# Side-chain replacements in a minibinder against a DUF3221 domain-containing protein

The target was a DUF3221 domain-containing protein from Halalkalibacter, or possibly one domain of it.

Target sequence: MVLCLSLVLLKNYDTEKLDNPTDFFNGGDFEGYAVKTEGNSILITNNISGDNMGVWLSSTEPITIELGQYVRVWYKNNQALGSSPAKAELDRFEMINENNYSNSALTYDKAIQKALKEIENNDQFQAPVIKSIIYDDVTNTWSIEVGRMQNDYSITINVDDQN

Starting minibinder sequence: EAERNTFELEDGRTITLIIFFFPDGTLTVWWTIKDDDTGDVLDAGVAIVDDDTNLEDVMPPEIVEAFEFAMRARQ

Folding the sequences together gives this model.
């Protein structure tokens, strides 16, 4: 018997294919929303799989990604360091230009930017994860669900659709 | 393509692997270990795996075991 400490404790195992119309990261190493900057690094997070994922990307050049923008990224040397969030060097990125809602004054990235501003000093959201973005054109309000890397806790931030 | 592999453990932890299969034969493995009672992430990370990768250099031992189990289970 090959003793495996995790498998000796195994109570249940499940596997699930994660289907969608496009490649999960559409050919990139990661993709997600830019949610935080520190020095020459930017944190990209997503919840596409149903699990919170995040990567701190560092660069020797100024990073032109703005908070709230959705980007596809590639790691330099195809390398990442295992941590939470993960860490990698940015090789290149691609801006994913999603269509804005036709009746909104804000683009989605600006709405997220406002939501992130509301929690920027909240110690419980040091590594935010954007979990959903909904625009209500009856109330002209964005509802942005913001989680965190540490666990499944999230809050919904309501942003008025005003510049 | 991607697969989620979930390992519920008797000691109240859950290991989740999200494994991405790329056309060039490389894999990207995102893992988490969560406390079932609190929902807190106890450990997490990502590894890029190809034919030349020594798994113990890029994953904790428990994650290597879970990954190898998942790869054999695909057979």
């Amino acid at each position: 018997m090959v003793l495996c400490l995790s498998l000796v404790l195994l109570k249940n195992y499940d596997t699930e294919k994660l289907d969608n119309p496009t490649d999960f990261f559409n050919g990139g190493d990661f993709e997600g929303y830019a949610v935080k900057t520190e020095g020459n690094s930017i944190l990209i997070t997503n919840n596409i799989s149903g699990d919170n994922m995040g990567v701190w990307l560092s660069s020797t050049e100024p990073i032109t990604i703005e908070l709230g923008q959705y980007v596809r990224v590639w790691y330099k040397n195809n390398q990442a360091l295992g941590s939470s969030p993960a860490k990698a060097e940015l090789d290149r990125f691609e801006m994913i230009n999603e269509n804005n809602y036709s009746n909104s004054a804000l683009t989605y990235d600006k709405a997220i930017q406002k939501a992130l501003k509301e929690i920027e000093n909240n110690d419980q959201f040091q590594a935010p994860v954007i979990k959903s973005i909904i625009y209500d054109d009856v109330t002209n309000t964005w509802s942005i669900e913001v989680g965190r890397m540490q666990n499944d806790y999230s809050i919904t931030i309501n942003v008025d659709d005003q510049n | 393509e991607a697969e989620r592999n979930t390992f519920e453990l008797e000691d109240g932890r859950t290991i989740t692997l999200i494994i991405f299969f790329f056309p060039d034969g490389t894999l990207t493995v995102w893992w988490t270990i969560k406390d079932d009672d609190t929902g807190d992430v106890l450990d997490a990370g990502v590894a890029i795996v190809d034919d030349d990768t020594n798994l113990e250099d890029v994953m904790p031992p428990e994650i290597v075991e879970a990954f190898e189990f998942a790869m054999r289970a695909r057979q």

All structures and binding effects described here were computed, and experiments might show something different.

1. The first round changed the binder's asparagine 5 to histidine and valine 46 to leucine, and predicted affinity rose. His5, in the first strand, kept the hydrogen bond to target Tyr13 and exchanged one to Thr15 for packing. Leu46, in the fourth strand, settled against target Ala80 and Ala86, which valine had only grazed. Either closer fit may have helped, and both replacements entered the working design.

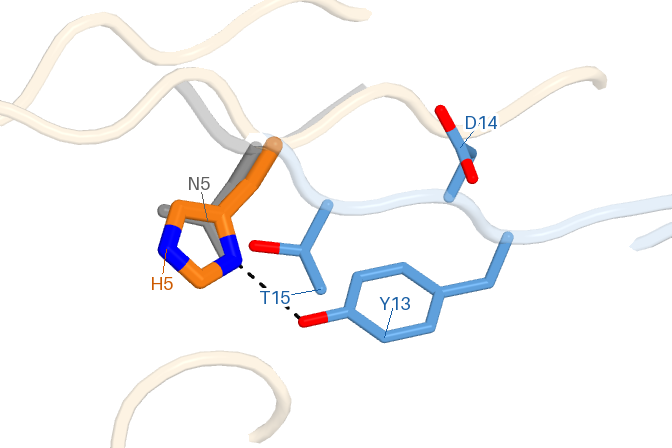
Asparagine 5 to histidine, with the old side chain gray, the new one orange, and target Tyr13, Asp14 and Thr15 blue. The close-ups each come from a single predicted structure, whose polar contacts are dashed; only those that persist from model to model count as bonds in the text.

2. Changing glutamate 10 to tyrosine, glutamate 65 to aspartate and phenylalanine 69 to tyrosine was predicted to be harmless but no improvement. In the binder's helix, the shorter Asp65 lost target Cys4, Ser6 and Leu7, and Tyr69 also lost Leu7. The loop residue Tyr10 added contact with target Leu10, perhaps compensating. The working design stayed as it was.

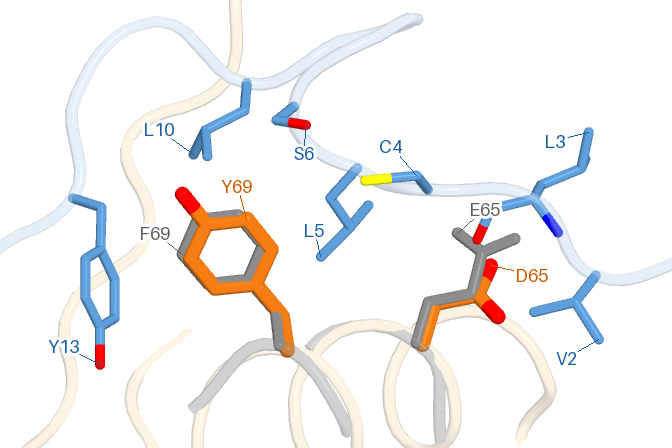
Glutamate 65 to aspartate and phenylalanine 69 to tyrosine, with target Cys4, Ser6, Leu10 and Tyr13.

3. Glutamate 1 to arginine and glutamate 65 to arginine left predicted affinity about level and were not kept. Binder position 1 had little contact in either form, while Arg65 lay against target Leu5 in place of Cys4, Ser6 and Leu7. As in round 2, the contacts of binder Glu65 seemed dispensable.

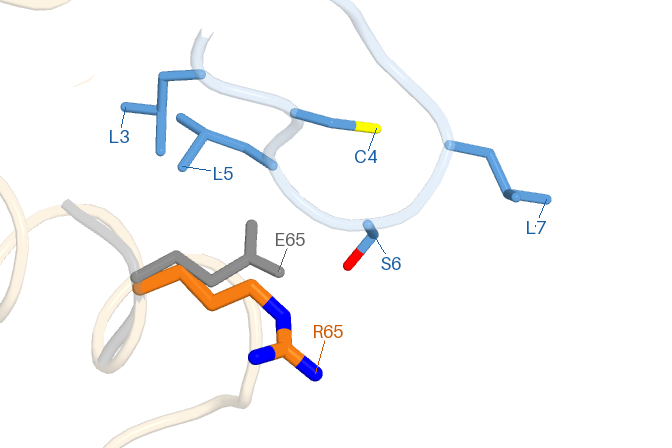
Glutamate 65 to arginine, beside target Leu3 through Leu7.

4. Phenylalanine 7 to valine, glutamate 8 to glycine and phenylalanine 22 to leucine gave a poorer predicted binder. Val7 still reached target Leu10 and Tyr13 but lost Leu7, and binder Leu9 lost its packing. Gly8 retained the backbone hydrogen bonds, and Leu22 met target Phe24. A less hydrophobic, more flexible first strand may explain the decline, and the set was dropped.

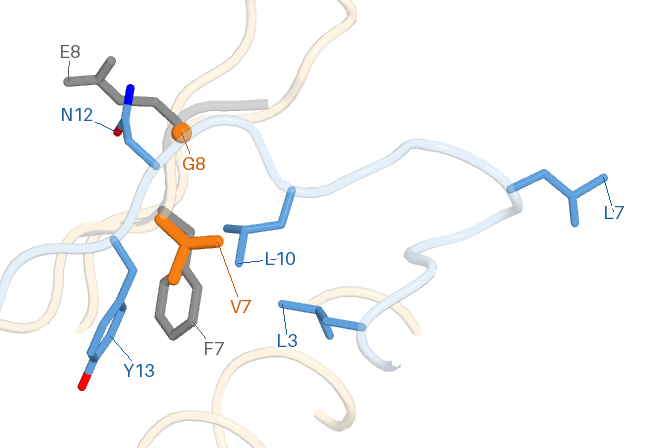
Glutamate 8 to glycine and phenylalanine 7 to valine, with target Leu7, Leu10, Asn12 and Tyr13.

5. The combination of glutamate 8 to tryptophan, valine 41 to leucine and alanine 73 to serine was expected to hurt and was set aside. Trp8 extended its contact from target Asn12 to Tyr13 and Asp14, and Ser73 stayed against Tyr13. In a binder loop, Leu41 kept its backbone bond to target Gln150 but stopped packing there, a loss the broader aromatic contact may not have offset.

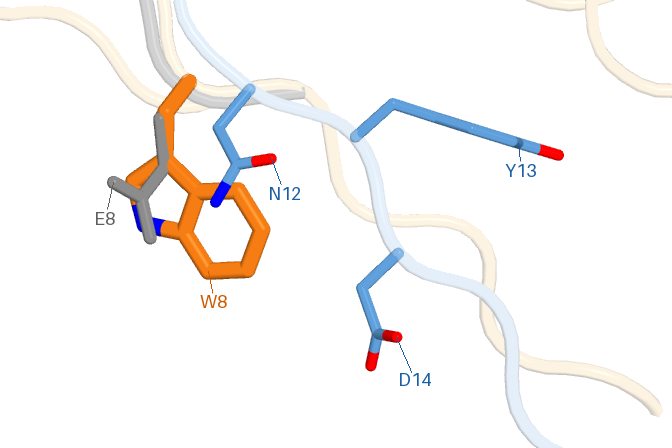
Glutamate 8 to tryptophan, alongside target Asn12, Tyr13 and Asp14.

6. With threonine 6 to tyrosine and tryptophan 30 to isoleucine, predicted affinity fell steeply, and neither was kept. Thr6 had paired with the backbone of target Asp14, while Trp30, in the third strand, had covered target Phe30, Met53, Gly54 and Val55. The variant could not be placed reliably on the target, so removal of the large ring was only a plausible cause.

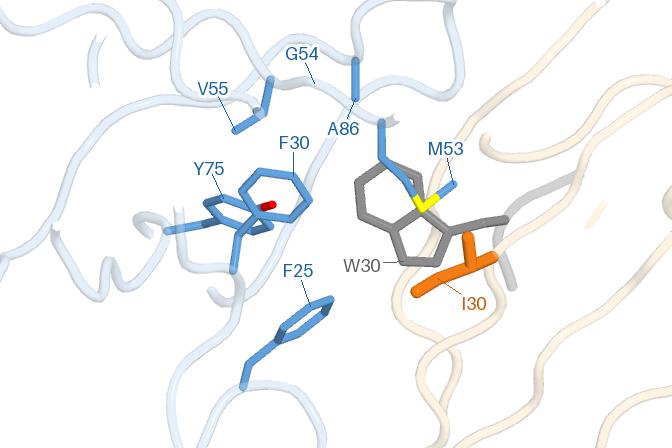
Tryptophan 30 to isoleucine, with target Phe30, Met53, Gly54 and Val55.

7. Arginine 13 to isoleucine, phenylalanine 22 to leucine and alanine 44 to leucine made a far poorer predicted binder, which was discarded. Positions 13 and 22 lost only marginal contacts. Leu44 pressed against target Ser84, Pro85 and Met149, whereas alanine had skimmed the Gly82 to Ser84 loop. Bulk may be unwelcome beside that loop, although the contacts did not explain so large a drop.

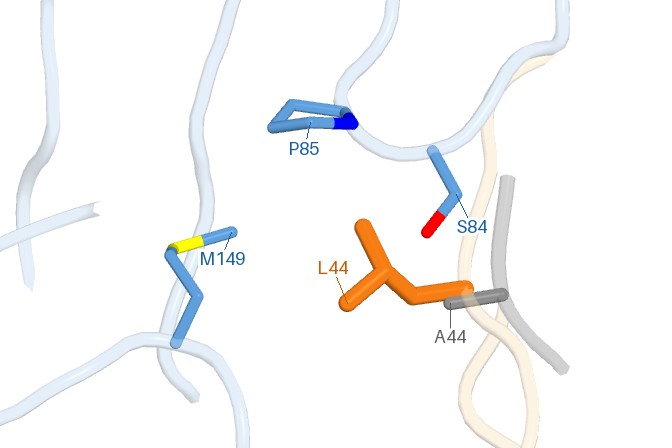
Alanine 44 to leucine, near target Ser84, Pro85 and Met149.

8. Phenylalanine 22 to lysine, threonine 26 to tyrosine and leucine 46 to valine were together predicted to be helpful. Where phenylalanine had hardly reached the target, Lys22 formed a salt bridge with its Asp29, and binder Glu1 gained another with target Lys17. Tyr26 brushed target Asn78, and the restored Val46 kept Ala86 but lost Ala80. Charge pairing may have contributed, and all three replacements were carried forward.

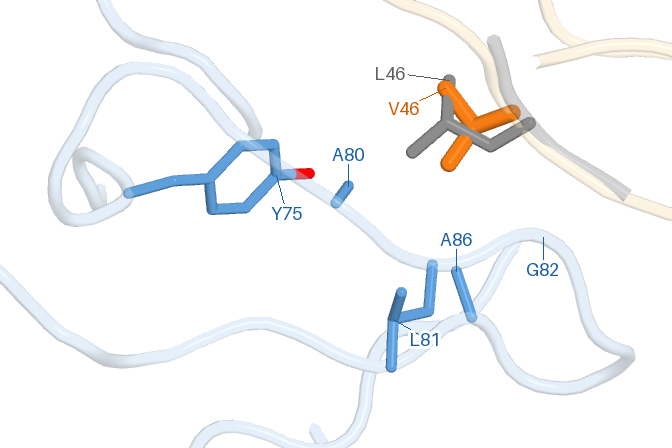
Leucine 46 to valine, with target Ala80, Leu81, Gly82 and Ala86.

9. Arginine 4 to leucine, aspartate 11 to tryptophan and glutamate 62 to glutamine were expected to hurt greatly and were rejected. Leu4 preserved the strand pairing but could not reproduce arginine's salt bridges to target Glu16 and Asp51 or its hydrogen bond to the Ser49 backbone. Trp11 remained against target Leu9, and Gln62 touched Ser6 without the former hydrogen bond. Removing a positive charge from between acidic residues was the likeliest cost.

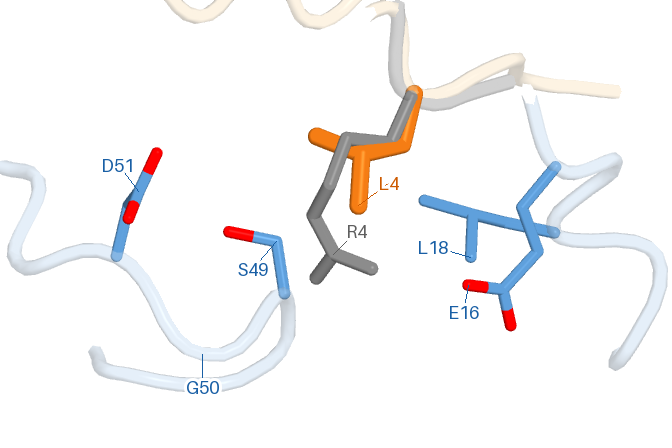
Arginine 4 to leucine, among target Glu16, Leu18, Ser49 and Asp51.

10. After tryptophan 30 to leucine, glycine 39 to glutamine and valine 41 to asparagine, predicted affinity fell sharply. Leu30 reached target Phe25 and Met53 but gave up Phe30, Gly54 and Ala86, and binder Arg4 lost its salt bridge to target Asp51. The loop residues Gln39 and Asn41 stayed near target Gln150. As in round 6, suspicion fell on the missing tryptophan, and the working design was unchanged.

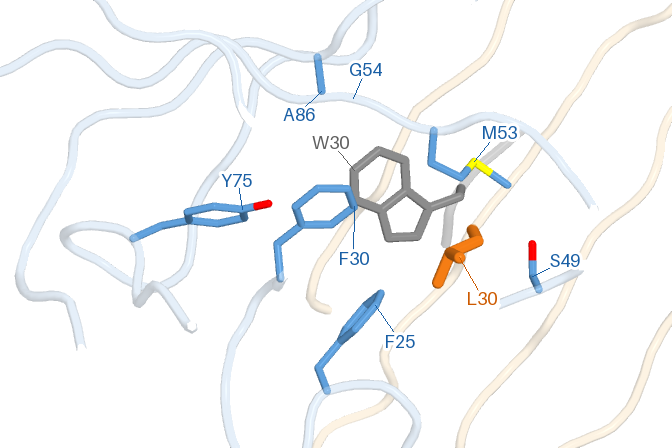
Tryptophan 30 to leucine, with target Phe25, Phe30, Met53 and Ala86.

11. Glutamate 10 to leucine, isoleucine 18 to leucine and alanine 44 to glycine produced a better predicted binder, which became the working design. Binder Leu10 kept the same contacts with target Leu9 and Lys11, now through a nonpolar side chain. In the second strand, binder Leu18 held target Met53 and shifted from target Leu18 to Asp51, while Gly44 lay lightly beside the target's Gly82 to Ser84 loop. Binder Lys22 traded its salt bridge for a hydrogen bond to the backbone of target Gly28. No single change clearly explained the gain.

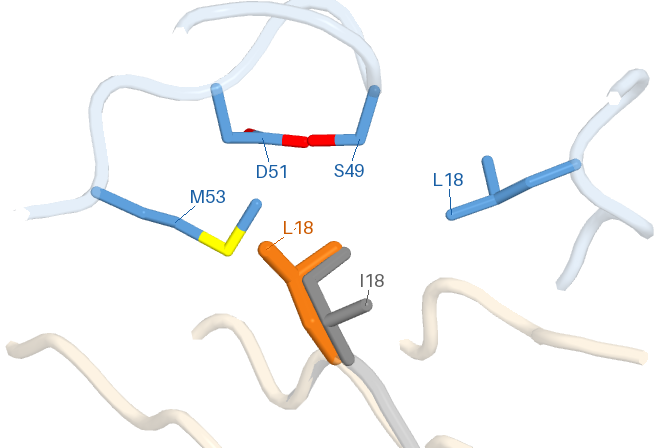
Isoleucine 18 to leucine, facing target Leu18, Ser49, Asp51 and Met53.

12. Phenylalanine 7 to glutamine and leucine 18 to serine were predicted to be very harmful and were not adopted. Gln7 still lay against target Leu10 and Tyr13, but offered them a polar amide in place of a ring. Ser18 no longer reached target Met53. Both replacements probably left hydrophobic target surface less well covered.

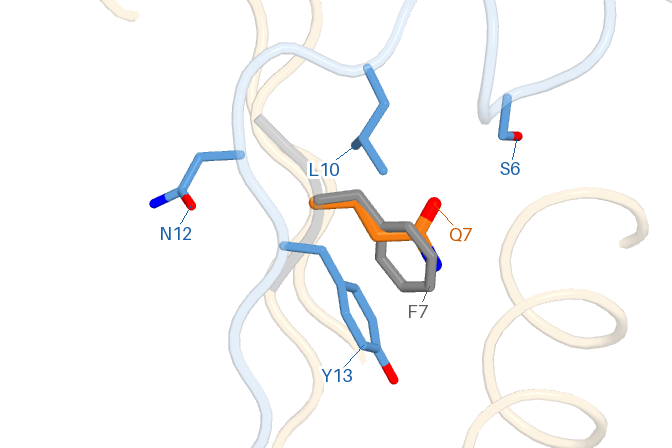
Phenylalanine 7 to glutamine, near target Leu10, Asn12 and Tyr13.

13. Changing histidine 5 to phenylalanine, isoleucine 48 to threonine and methionine 71 to leucine made predicted affinity fall a long way. Phe5 kept contact with target Thr15 but lost both the hydrogen bond and the packing with Tyr13. The smaller Thr48 largely withdrew from target Asn78 and Gln79, and binder position 71 had no stable contact either way. The losses at positions 5 and 48 could both have mattered, and nothing was retained.

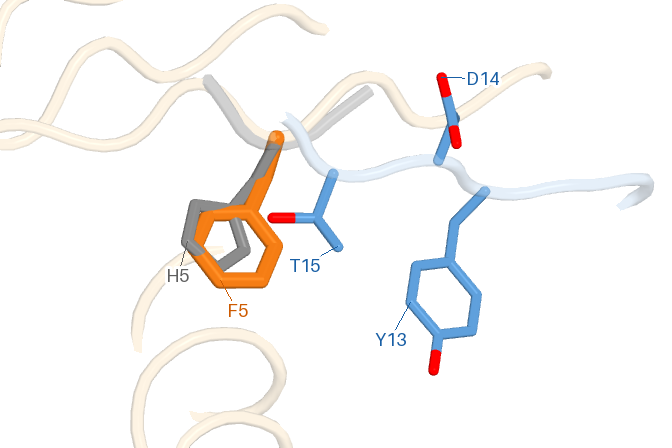
Histidine 5 to phenylalanine, beside target Tyr13, Asp14 and Thr15.

14. Leucine 9 to tyrosine with aspartate 40 to tyrosine yielded a much poorer predicted binder and was dropped. Tyr9 still met target Leu9 and Leu10, but the neighbouring binder Glu8 lost its backbone pairing with target Asn12, suggesting that the larger ring disturbed the strand. Tyr40 rested on target Gln150 and gave up aspartate's hydrogen bond to Asn151, another possible cost.

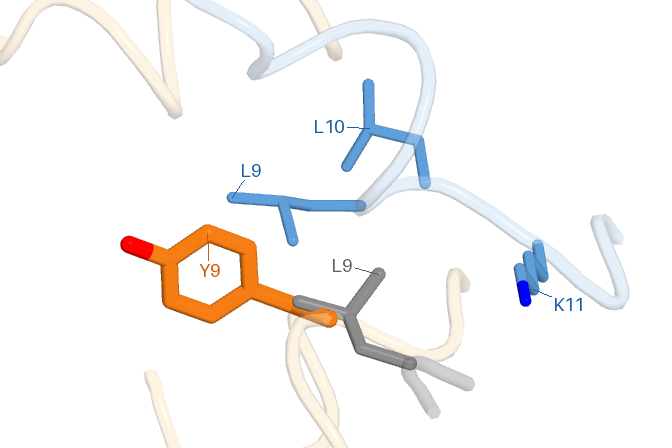
Leucine 9 to tyrosine, with target Leu9, Leu10 and Lys11.

15. Alanine 2 to leucine, threonine 6 to valine and phenylalanine 20 to tryptophan were predicted to be harmful. The first two preserved their contacts, including the backbone hydrogen bonds. Trp20, in the second strand, kept target Phe25 but exchanged Phe24 and Met53 for Asp29. Phenylalanine seemed to fit this hydrophobic patch better, and the working design stood.

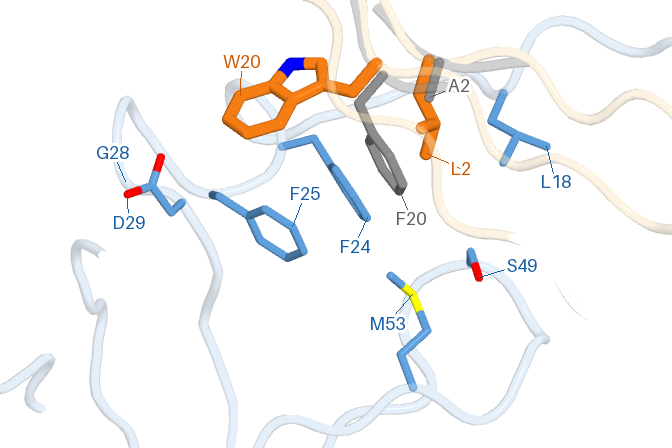
Alanine 2 to leucine and phenylalanine 20 to tryptophan, with target Leu18, Phe24, Phe25, Asp29 and Met53.

16. Histidine 5 to phenylalanine, glutamate 65 to arginine and methionine 71 to leucine were expected to hurt severely and were discarded. Phe5 again lost target Tyr13, and Arg65 gave up hydrogen bonds to the target backbone from Cys4 to Ser6. Because Arg65 had been tolerated in round 3, position 5 was the stronger suspect, although it was never separated from the replacement at 71.

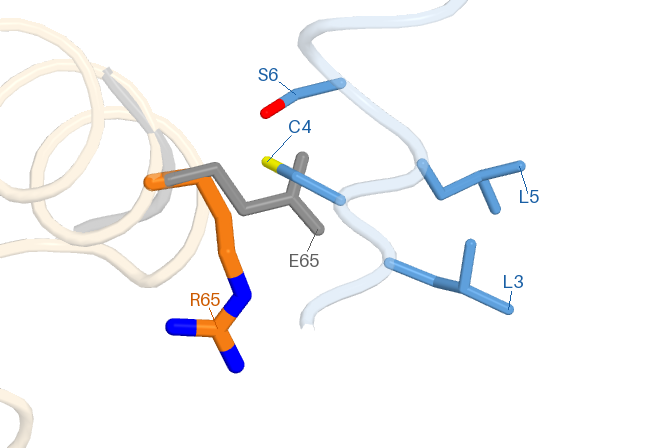
Glutamate 65 to arginine, near target Leu3, Cys4, Leu5 and Ser6.

17. With glutamate 3 to asparagine, tryptophan 30 to phenylalanine and glycine 44 to alanine, predicted affinity fell heavily, and the set was rejected. Asn3 lost the salt bridge to target Lys17, while Ala44 remained in slight contact. Binder Phe30 met target Phe25, Phe30 and Met53 but not Gly54 or Ala86. Even an aromatic substitute may have been too small, though the lost charge pair could share the blame.

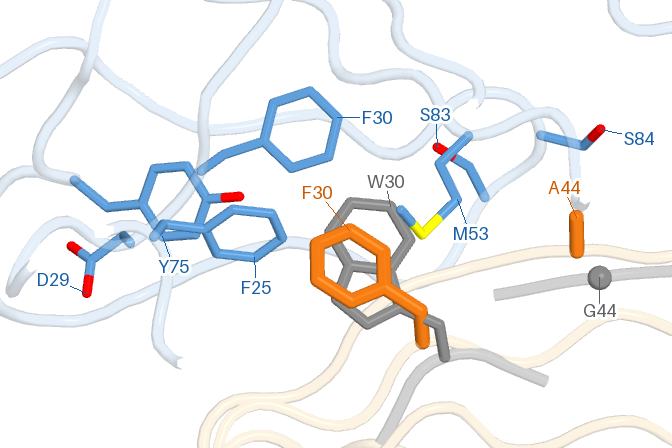
Tryptophan 30 to phenylalanine and glycine 44 to alanine, with target Phe25, Phe30, Met53, Ser83 and Ser84.

18. Leucine 18 to arginine and glycine 44 to alanine gave a poorer predicted binder and were not kept. Arg18 gained a salt bridge to target Asp51 and a hydrogen bond to the backbone of target Ile48. However, binder Phe20 lost target Met53, and binder Glu3 lost its salt bridge to target Lys17. The new polar bonds may have been worth less than those contacts, especially as binder Arg4 already paired with Asp51.

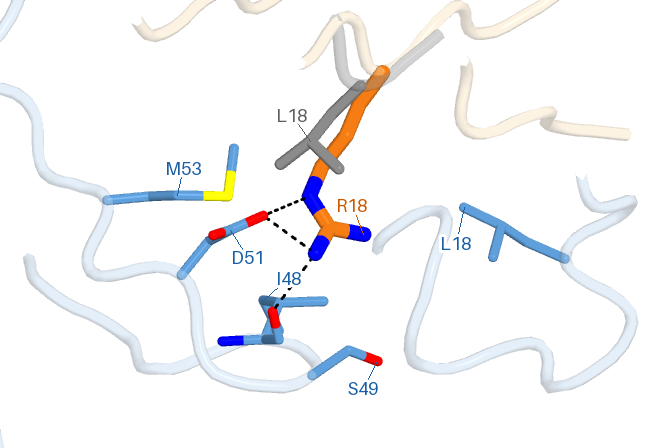
Leucine 18 to arginine, among target Ile48, Ser49, Asp51 and Met53.

19. Glutamate 3 to glutamine, phenylalanine 20 to tyrosine and isoleucine 48 to tyrosine were predicted to be strongly harmful and were left out. Neutral Gln3 could not form the salt bridge to target Lys17. Tyr20, like tryptophan earlier, lost target Phe24 and Met53, and Tyr48 lost target Gln79 and only grazed Asn78. Any of these losses could have contributed.

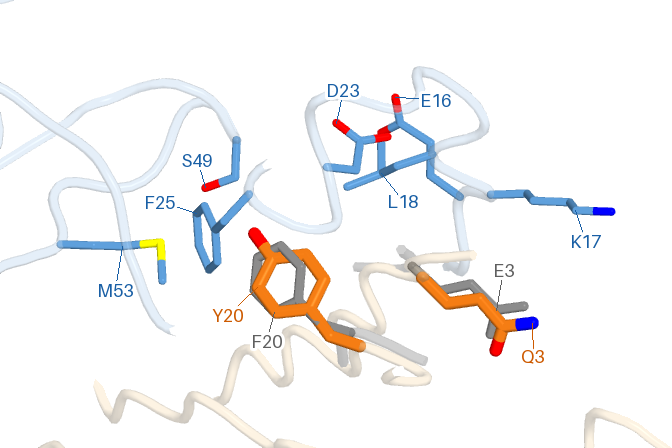
Phenylalanine 20 to tyrosine and glutamate 3 to glutamine, with target Lys17, Phe25 and Met53.

The best design overall was the working design from round 11, a far better predicted binder than the starting one. It differed by His5, Leu10, Leu18, Lys22, Tyr26 and Gly44, position 46 having returned to valine.

Final sequence: EAERHTFELLDGRTITLLIFFKPDGYLTVWWTIKDDDTGDVLDGGVAIVDDDTNLEDVMPPEIVEAFEFAMRARQ

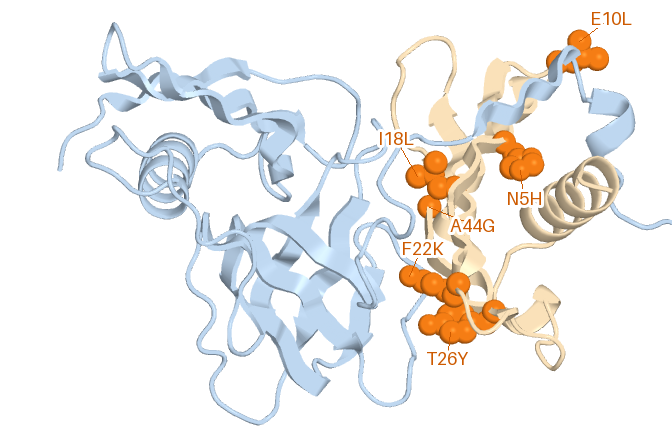
The final complex, with the target pale blue, the binder pale orange and side chains that differ from the start as orange spheres.

Because replacements always came in groups, preferences at single positions remained inferences. The predictions favored a binder whose first strand paired, backbone to backbone, with the target between Leu9 and Leu18. Along that strand they favored an acidic residue at 3 for target Lys17, arginine at 4 for target Glu16 and Asp51, and a hydrogen-bonding side chain such as histidine at 5 for target Tyr13. Hydrophobic binder residues Phe7, Leu9 and Leu10, joined by Phe69 from the helix, suited the surface around target Leu9, Leu10 and Tyr13.

At the target patch formed by Phe24, Phe25, Phe30 and Met53, the predictions favored leucine at binder position 18, phenylalanine at 20 and tryptophan at 30. Around it, they favored lysine at 22, a very small residue at 44, and retention of Asp40, Val41 and Ile48, while positions 46 and 65 appeared more tolerant. They weighed against removing the charges at 3 and 4, placing phenylalanine at 5, making 7 or 18 polar, adding bulk at 9, 20 or 44, and shrinking Trp30.